User: The target is cystatin-B from Scophthalmus maximus.

Target sequence: MQCFTSSAILAAMSDTKDGDEETQQICNQVKTMVEYNTKKTYEEFRAVQYKVQFVAGKNLFIKVHVGGDDYLHLNVFQVHLSDEKRLLHVLTDMGKEDPFTFF

Starting binder: NEKEKVKETINGLIAFTNILIKKAKELGMDEEFIESLKETRDTLIKLRDDEEVSVEEKKRIIRVIGDSLLVIGEVILKKANQ

Folding the sequences together gives this model.
């Protein structure tokens, strides 16, 4: 009999966590890529929350405050055992109360 | 129907992951990396066969996993071209 995994485990998505220094450093590493994609420069670029999904690496979903009631949602992927961070998607013009669901 | 299309998509991702595992082994890539690919394949198999996860939720999960597998494929291809 095969063991069934719940939908939460199959999604392999963590609960939302408060931003931390490690997450901020990741944001800083991809900031130039984000600015290239959005065609804006950001003075404030603060990781306020994140979720992580493991799939042969770390899929990070990061809520970034960029000033006022203005947020970005980033999807950053780090291949297992690699220092390289890939910016997969950016959602712009997000508000504080907008759902934090890249899914 | 949408349920069958999702199963076909997941089967395609499983097949793609098997190709990536084979190539990673041929290139002598890290064992932990190869094991994580196998775990991803196992997750896809469980997702495909899970009757409790809605078709719409499956679509969202496989899009995220699929995008990640494409990046992984690029990494493997780059390694192969060195």
């Amino acid at each position: 009999m095969q063991c069934f995994t719940s939908s939460a485990i199959l999604a392999a998505m963590s609960d939302t966590k408060d931003g931390d220094e490690e997450t901020q450093q990741i944001c800083n590493q991809v900031k130039t890529m984000v600015e290239y994609n959005t065609k804006k420069t950001y003075e404030e670029f603060r990781a306020v929350q994140y979720k992580v999904q493991f799939v042969a690496g770390k899929n990070l979903f990061i809520k970034v405050h960029v000033g006022g009631d203005d947020y970005l949602h980033l999807n950053v992927f780090q291949v297992h055992l690699s220092d390289e961070k890939r910016l997969l998607h950016v959602l712009t013009d997000m508000g504080k109360e907008d759902p934090f669901t890249f899914f | 129907n949408e349920k069958e299309k999702v199963k076909e998509t997941i089967n395609g991702l499983i097949a793609f992951t098997n190709i990536l595992i084979k190539k990673a082994k041929e290139l002598g890539m890290d064992e932990e990396f190869i094991e994580s690919l196998k775990e991803t394949r196992d997750t896809l198999i469980k997702l495909r066969d899970d009757e409790e996860v809605s078709v719409e939720e499956k679509k969202r999960i496989i899009r995220v996993i699929g995008d990640s597998l494409l990046v992984i494929g690029e990494v493997i291809l780059k390694k192969a071209n060195q």

Model: All structures and binding outcomes here are computed, and none is measured.

User: The first step mutates the binder's second helix: Glu32 to Asn and Leu47 to Ala. The starting design, our reference, has no reliable placement on the target, so its contacts are unknown. How does the variant rank?

Model: Below the reference in predicted binding. It also lacks a reliable placement, so contacts cannot explain the drop.

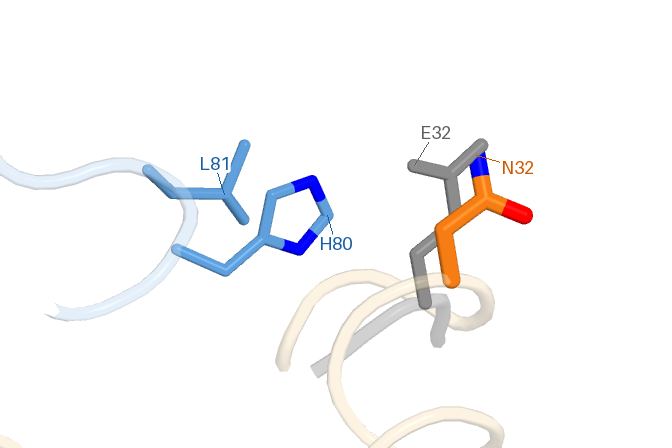
Glu32 to Asn near target His80 and Leu81, with the old side chain gray, the new one orange and target residues blue. Throughout, dashed lines are the polar contacts of just the one model drawn; the discussion ignores those that don't recur across predictions.

User: Suppose we swap Phe33 to Thr in helix 2 and Ser68 to Trp in helix 3. Is that an upgrade?

Model: No, a predicted downgrade. The binding position stays uncertain, leaving the cause open.

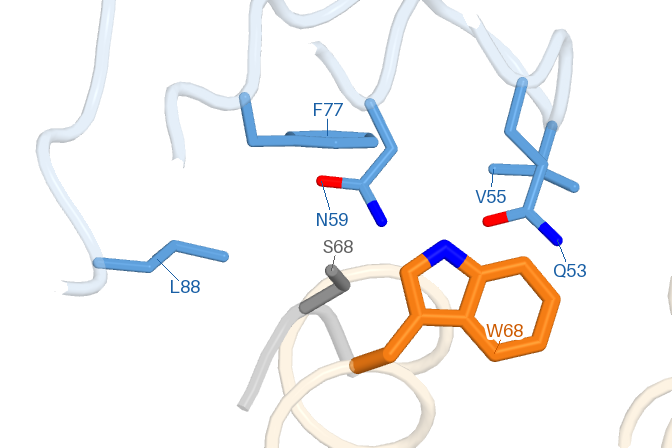
Ser68 to Trp, with target Val55, Asn59 and Phe77.

User: Are Ile65 to Ala and Glu74 to Tyr, both in helix 3, favourable?

Model: No, they are computed to be unfavourable, again without dependable contacts to interpret.

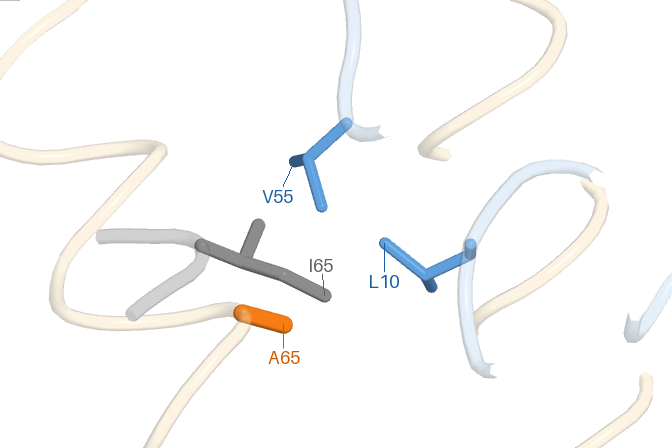
Ile65 to Ala, with target Leu10 and Val55.

User: Do Arg63 to Gln and Val64 to Asn, in the same helix, strengthen binding?

Model: No, predicted binding stays roughly where it is, and the reference stands. Contacts do emerge: Asn64 makes a backbone hydrogen bond to target Asn59 and lies against target Phe61 and Phe103. Gln63 finds no lasting partner.

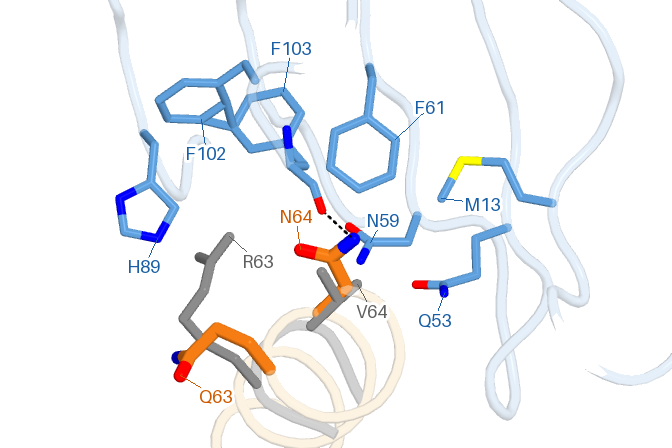
Val64 to Asn and Arg63 to Gln, with target Asn59, Phe61 and Phe103.

User: Tell me whether Phe33 to Tyr with Glu74 to Pro binds better or worse.

Model: Worse, the prediction says, with no settled placement. Proline may disrupt helix 3, but neither mutation is isolated.

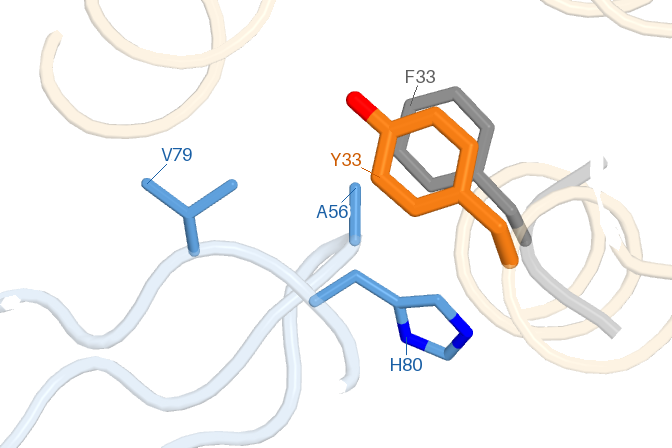
Phe33 to Tyr, with target Ala56, Val79 and His80.

User: Where do Ile65 to Thr and Ser68 to Ala, on helix 3, rank?

Model: Far above the reference in predicted binding, so this variant replaces it. Thr65 hydrogen-bonds to target Gln53, and Ala68 nestles against target Val55 and Phe77. The pair plausibly matches a polar partner with a hydroxyl and a hydrophobic patch with a methyl, though the credit cannot be divided.

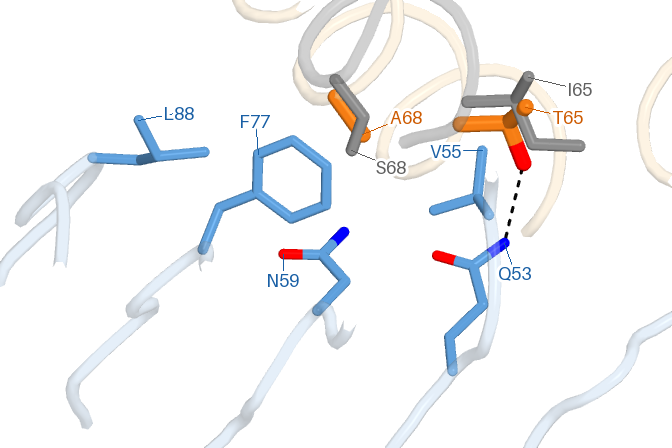
Ser68 to Ala and Ile65 to Thr, with target Gln53, Val55 and Phe77.

User: Binder Leu37 in helix 2 now touches target Ala56, and Ile72 in helix 3 touches target Ala56 and Phe77. Would Leu37 to Ala with Ile72 to Met be an upgrade?

Model: No, a large predicted downgrade, and the placement becomes uncertain. Shortening one side chain and making the other longer and more flexible may spoil their shared fit around target Ala56.

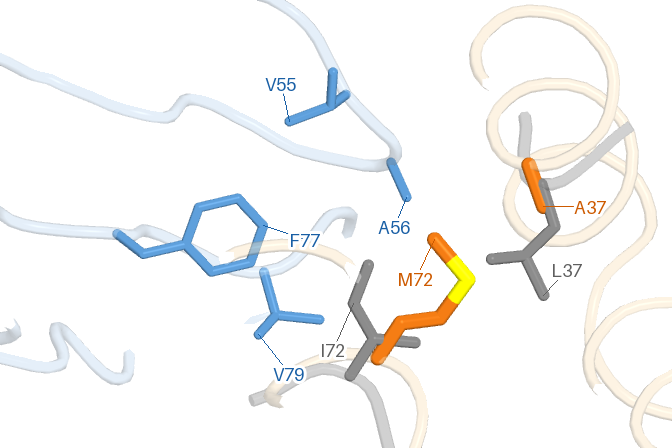
Ile72 to Met and Leu37 to Ala, with target Ala56 and Phe77.

User: Are Arg60 to Tyr and Ile72 to Phe favourable? Arg60, in helix 3, rests on target Phe103.

Model: No, they are predicted to be strongly unfavourable, with no clear binding position. A ring at 72 may be too bulky, although Tyr60 could also be responsible.

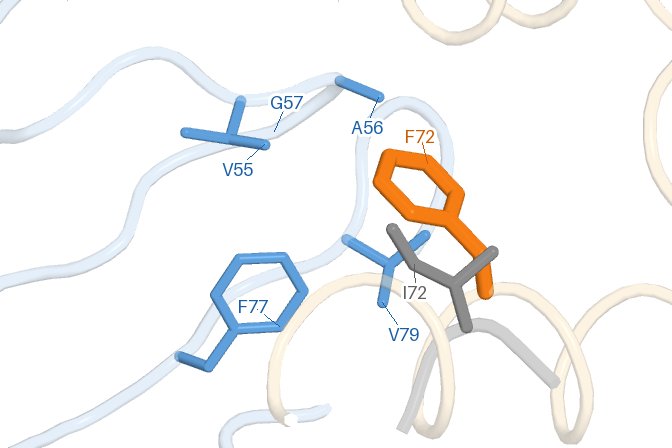
Ile72 to Phe, with target Ala56, Phe77 and Val79.

User: Do Arg60 to Pro and Thr65 to Ile strengthen the hold? Thr65 is the residue bonded to target Gln53.

Model: No, modelled binding weakens. Pro60 meets target Phe102, and Ile65 meets target Val55 but cannot make the side-chain hydrogen bond. That loss is a likely cost, as is proline in a helix.

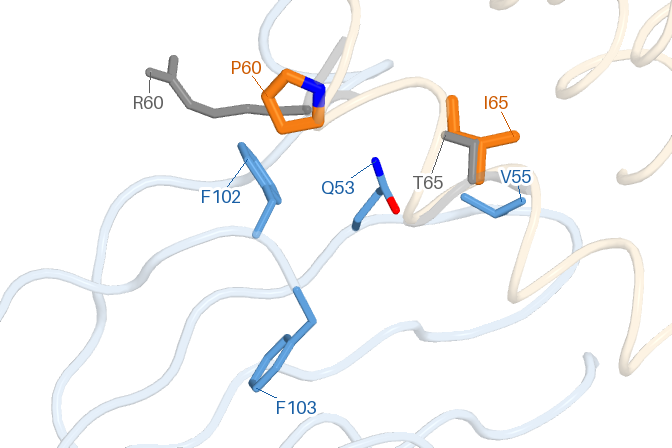
Thr65 to Ile and Arg60 to Pro, with target Gln53, Val55, Phe102 and Phe103.

User: Is Glu32 to Lys with Thr65 to Leu better or worse? Glu32 only grazes target His80 and Leu81.

Model: Far worse in predicted binding, and the binder has no dependable position. Leucine removes the hydroxyl and adds bulk, which seems the likelier cause, though the charge reversal may contribute.

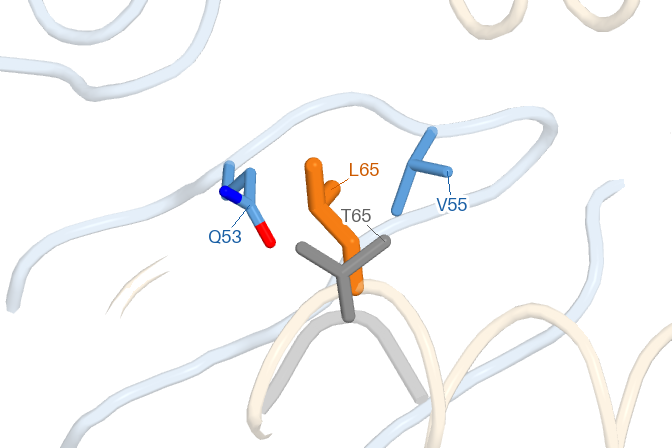
Thr65 to Leu, with target Gln53 and Val55.

User: How do Ser36 to Arg and Ala68 to Val rank? Ser36, in helix 2, touches target Ala56, while Ala68 sits on target Val55 and Phe77.

Model: Below the reference, as computed. Both keep their partners, and Arg36 adds target His80 while Val68 adds target Asn59. However, binder Val64 loses its backbone hydrogen bond to Asn59, and binder Ile72 leaves Ala56. The larger side chains may wedge the surfaces apart.

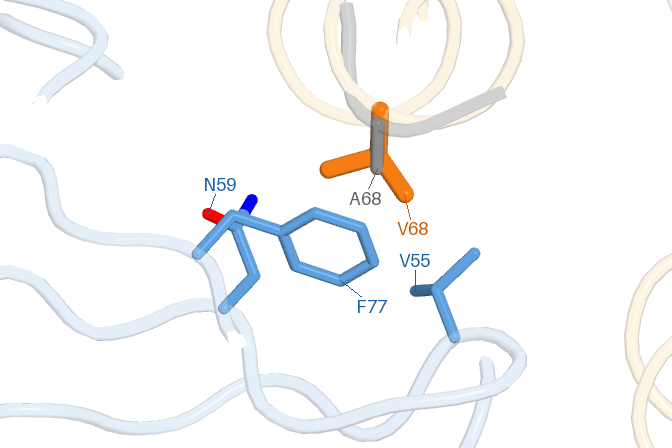
Ala68 to Val, with target Val55, Asn59 and Phe77.

User: Phe33 lies against target Val79 and His80, and Arg60 against target Phe103. Would Phe33 to Glu with Arg60 to Val be an upgrade?

Model: No, more of a wash in the prediction, so the reference stays. Glu33 just brushes target His80 and Leu81, and Val60 skims target Gln2 and Phe102. New contacts from binder Glu57 to target Phe4 and binder Val64 to target Phe102 may compensate.

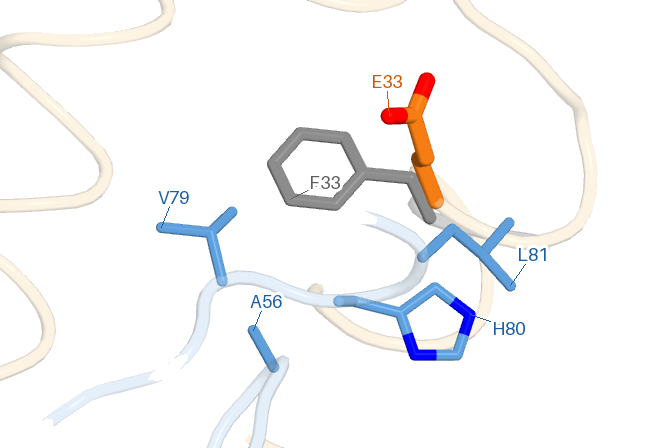
Phe33 to Glu, with target Val79, His80 and Leu81.

User: Are Phe16 to Met and Thr43 to Ser favourable? Phe16, in helix 1, has no consistent target contact, and Thr43, in helix 2, lightly touches target Ile9, Leu10 and Ala11.

Model: Yes, they are predicted to be favourable, and both enter the reference. Met16 has no regular target partner either, but Ser43 settles against target Leu10. Binder Arg60 and Val64 gain target Phe102, and binder Ile72 gains target Val79. Either mutation might let the helices seat more closely.

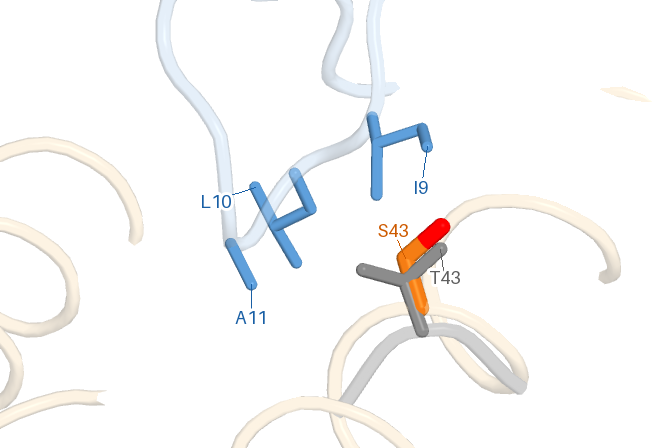
Thr43 to Ser, with target Ile9, Leu10 and Ala11.

User: Do Asp30 to Glu and Ile72 to Val strengthen binding? Asp30, in a loop, touches target Leu81, and Ile72 now contacts target Phe77 and Val79.

Model: Yes, predicted binding strengthens, making this the reference. Glu30 stays on target Leu81, Val72 sits against target Ala56 and Phe77, and binder Ser36 leaves Ala56. A compact side chain may suit position 72, consistent with the methionine and phenylalanine results, but Glu30 may share the credit.

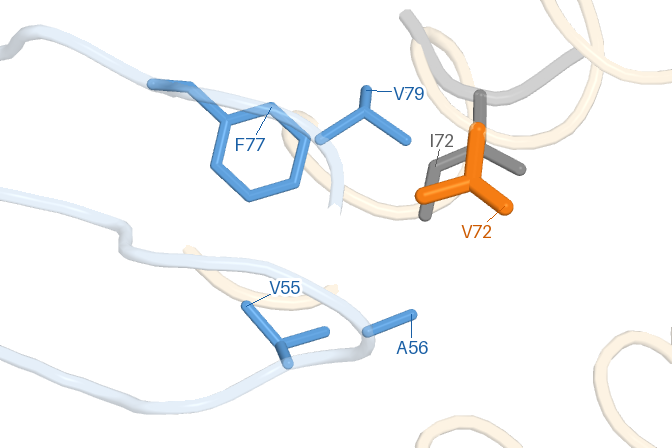
Ile72 to Val, with target Ala56, Phe77 and Val79.

User: Tell me whether Glu32 to Leu with Arg63 to Leu is better or worse. Glu32 skims target His80 and Leu81, and Arg63 skims target Phe103.

Model: Worse, by prediction. Leu32 makes the same faint contacts, and Leu63 has no lasting ones. These small differences explain little, though both leucines may be left exposed to water.

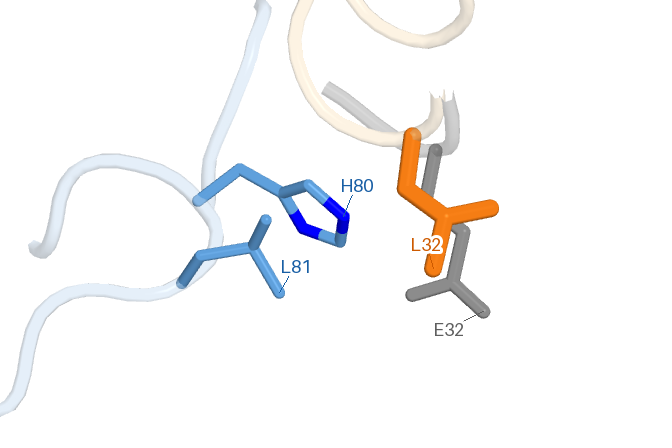
Glu32 to Leu, with target His80 and Leu81.

User: How do Phe33 to Tyr and Glu74 to Pro rank against this reference? Phe33 rests on target Val79 and His80, and Glu74 forms a salt bridge with target Arg86.

Model: Far below it in predicted binding. Tyr33 keeps both partners, whereas Pro74 loses the salt bridge, and binder Lys78 no longer sits near the like-charged Arg86. Despite that relief, the lost bridge and a distorted helix are the likeliest causes.

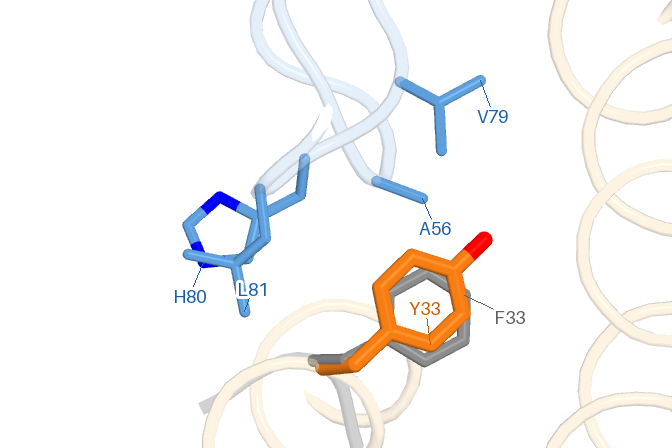
Phe33 to Tyr, with target Val79 and His80.

User: Would Arg60 to His with Ile61 to Val be an upgrade? In helix 3, Arg60 leans on target Phe102, and Ile61 grazes target Ala11, Gln53 and Phe102.

Model: No, a predicted downgrade. His60 only brushes target Thr101, and Val61 retains light contact with target Ala11 and Gln53. Both shorter residues lose Phe102, which may explain the drop.

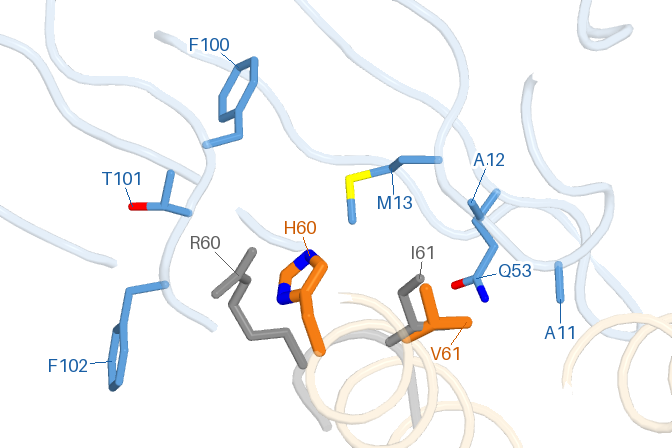
Ile61 to Val and Arg60 to His, with target Ala11, Gln53, Thr101 and Phe102.

User: Which design is best overall?

Model: The one carrying Phe16 to Met, Asp30 to Glu, Thr43 to Ser, Ile65 to Thr, Ser68 to Ala and Ile72 to Val. It is predicted to bind far better than the start, with a well-defined interface.

Final binder: NEKEKVKETINGLIAMTNILIKKAKELGMEEEFIESLKETRDSLIKLRDDEEVSVEEKKRIIRVTGDALLVVGEVILKKANQ

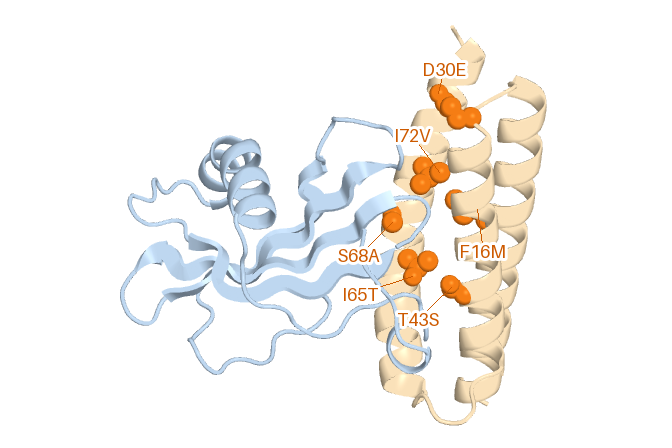
The final complex, with the target pale blue, the binder pale orange and side chains that differ from the start as orange spheres.

User: What does this target want from a binder?

Model: The predictions favor compact hydrophobic side chains along helix 3, against the target's Val55, Ala56, Phe77 and Val79. Binder Ala68 and Val72 lie at the centre, supported by Leu69, Val71 and Val75, while Val64 covers target Phe61 and makes the backbone hydrogen bond to target Asn59.

Polar partners border that patch: binder Thr65 for target Gln53, Asp67 for target His89, and Glu74 for target Arg86. From helix 2, Leu37 and Thr40 hold target Ala56 and Val55. Phe33 covers target Val79 and His80, though it appears more replaceable. At the edges, binder Glu30, Val53 and Arg60 reach target Leu81, Leu10 and Phe102, respectively.

The predictions argue against extra bulk at binder positions 68 and 72, losing the hydroxyl at 65, proline in helix 3, and leucines at the peripheral positions 32 and 63. Because every step pairs two mutations, each single-position preference remains an inference.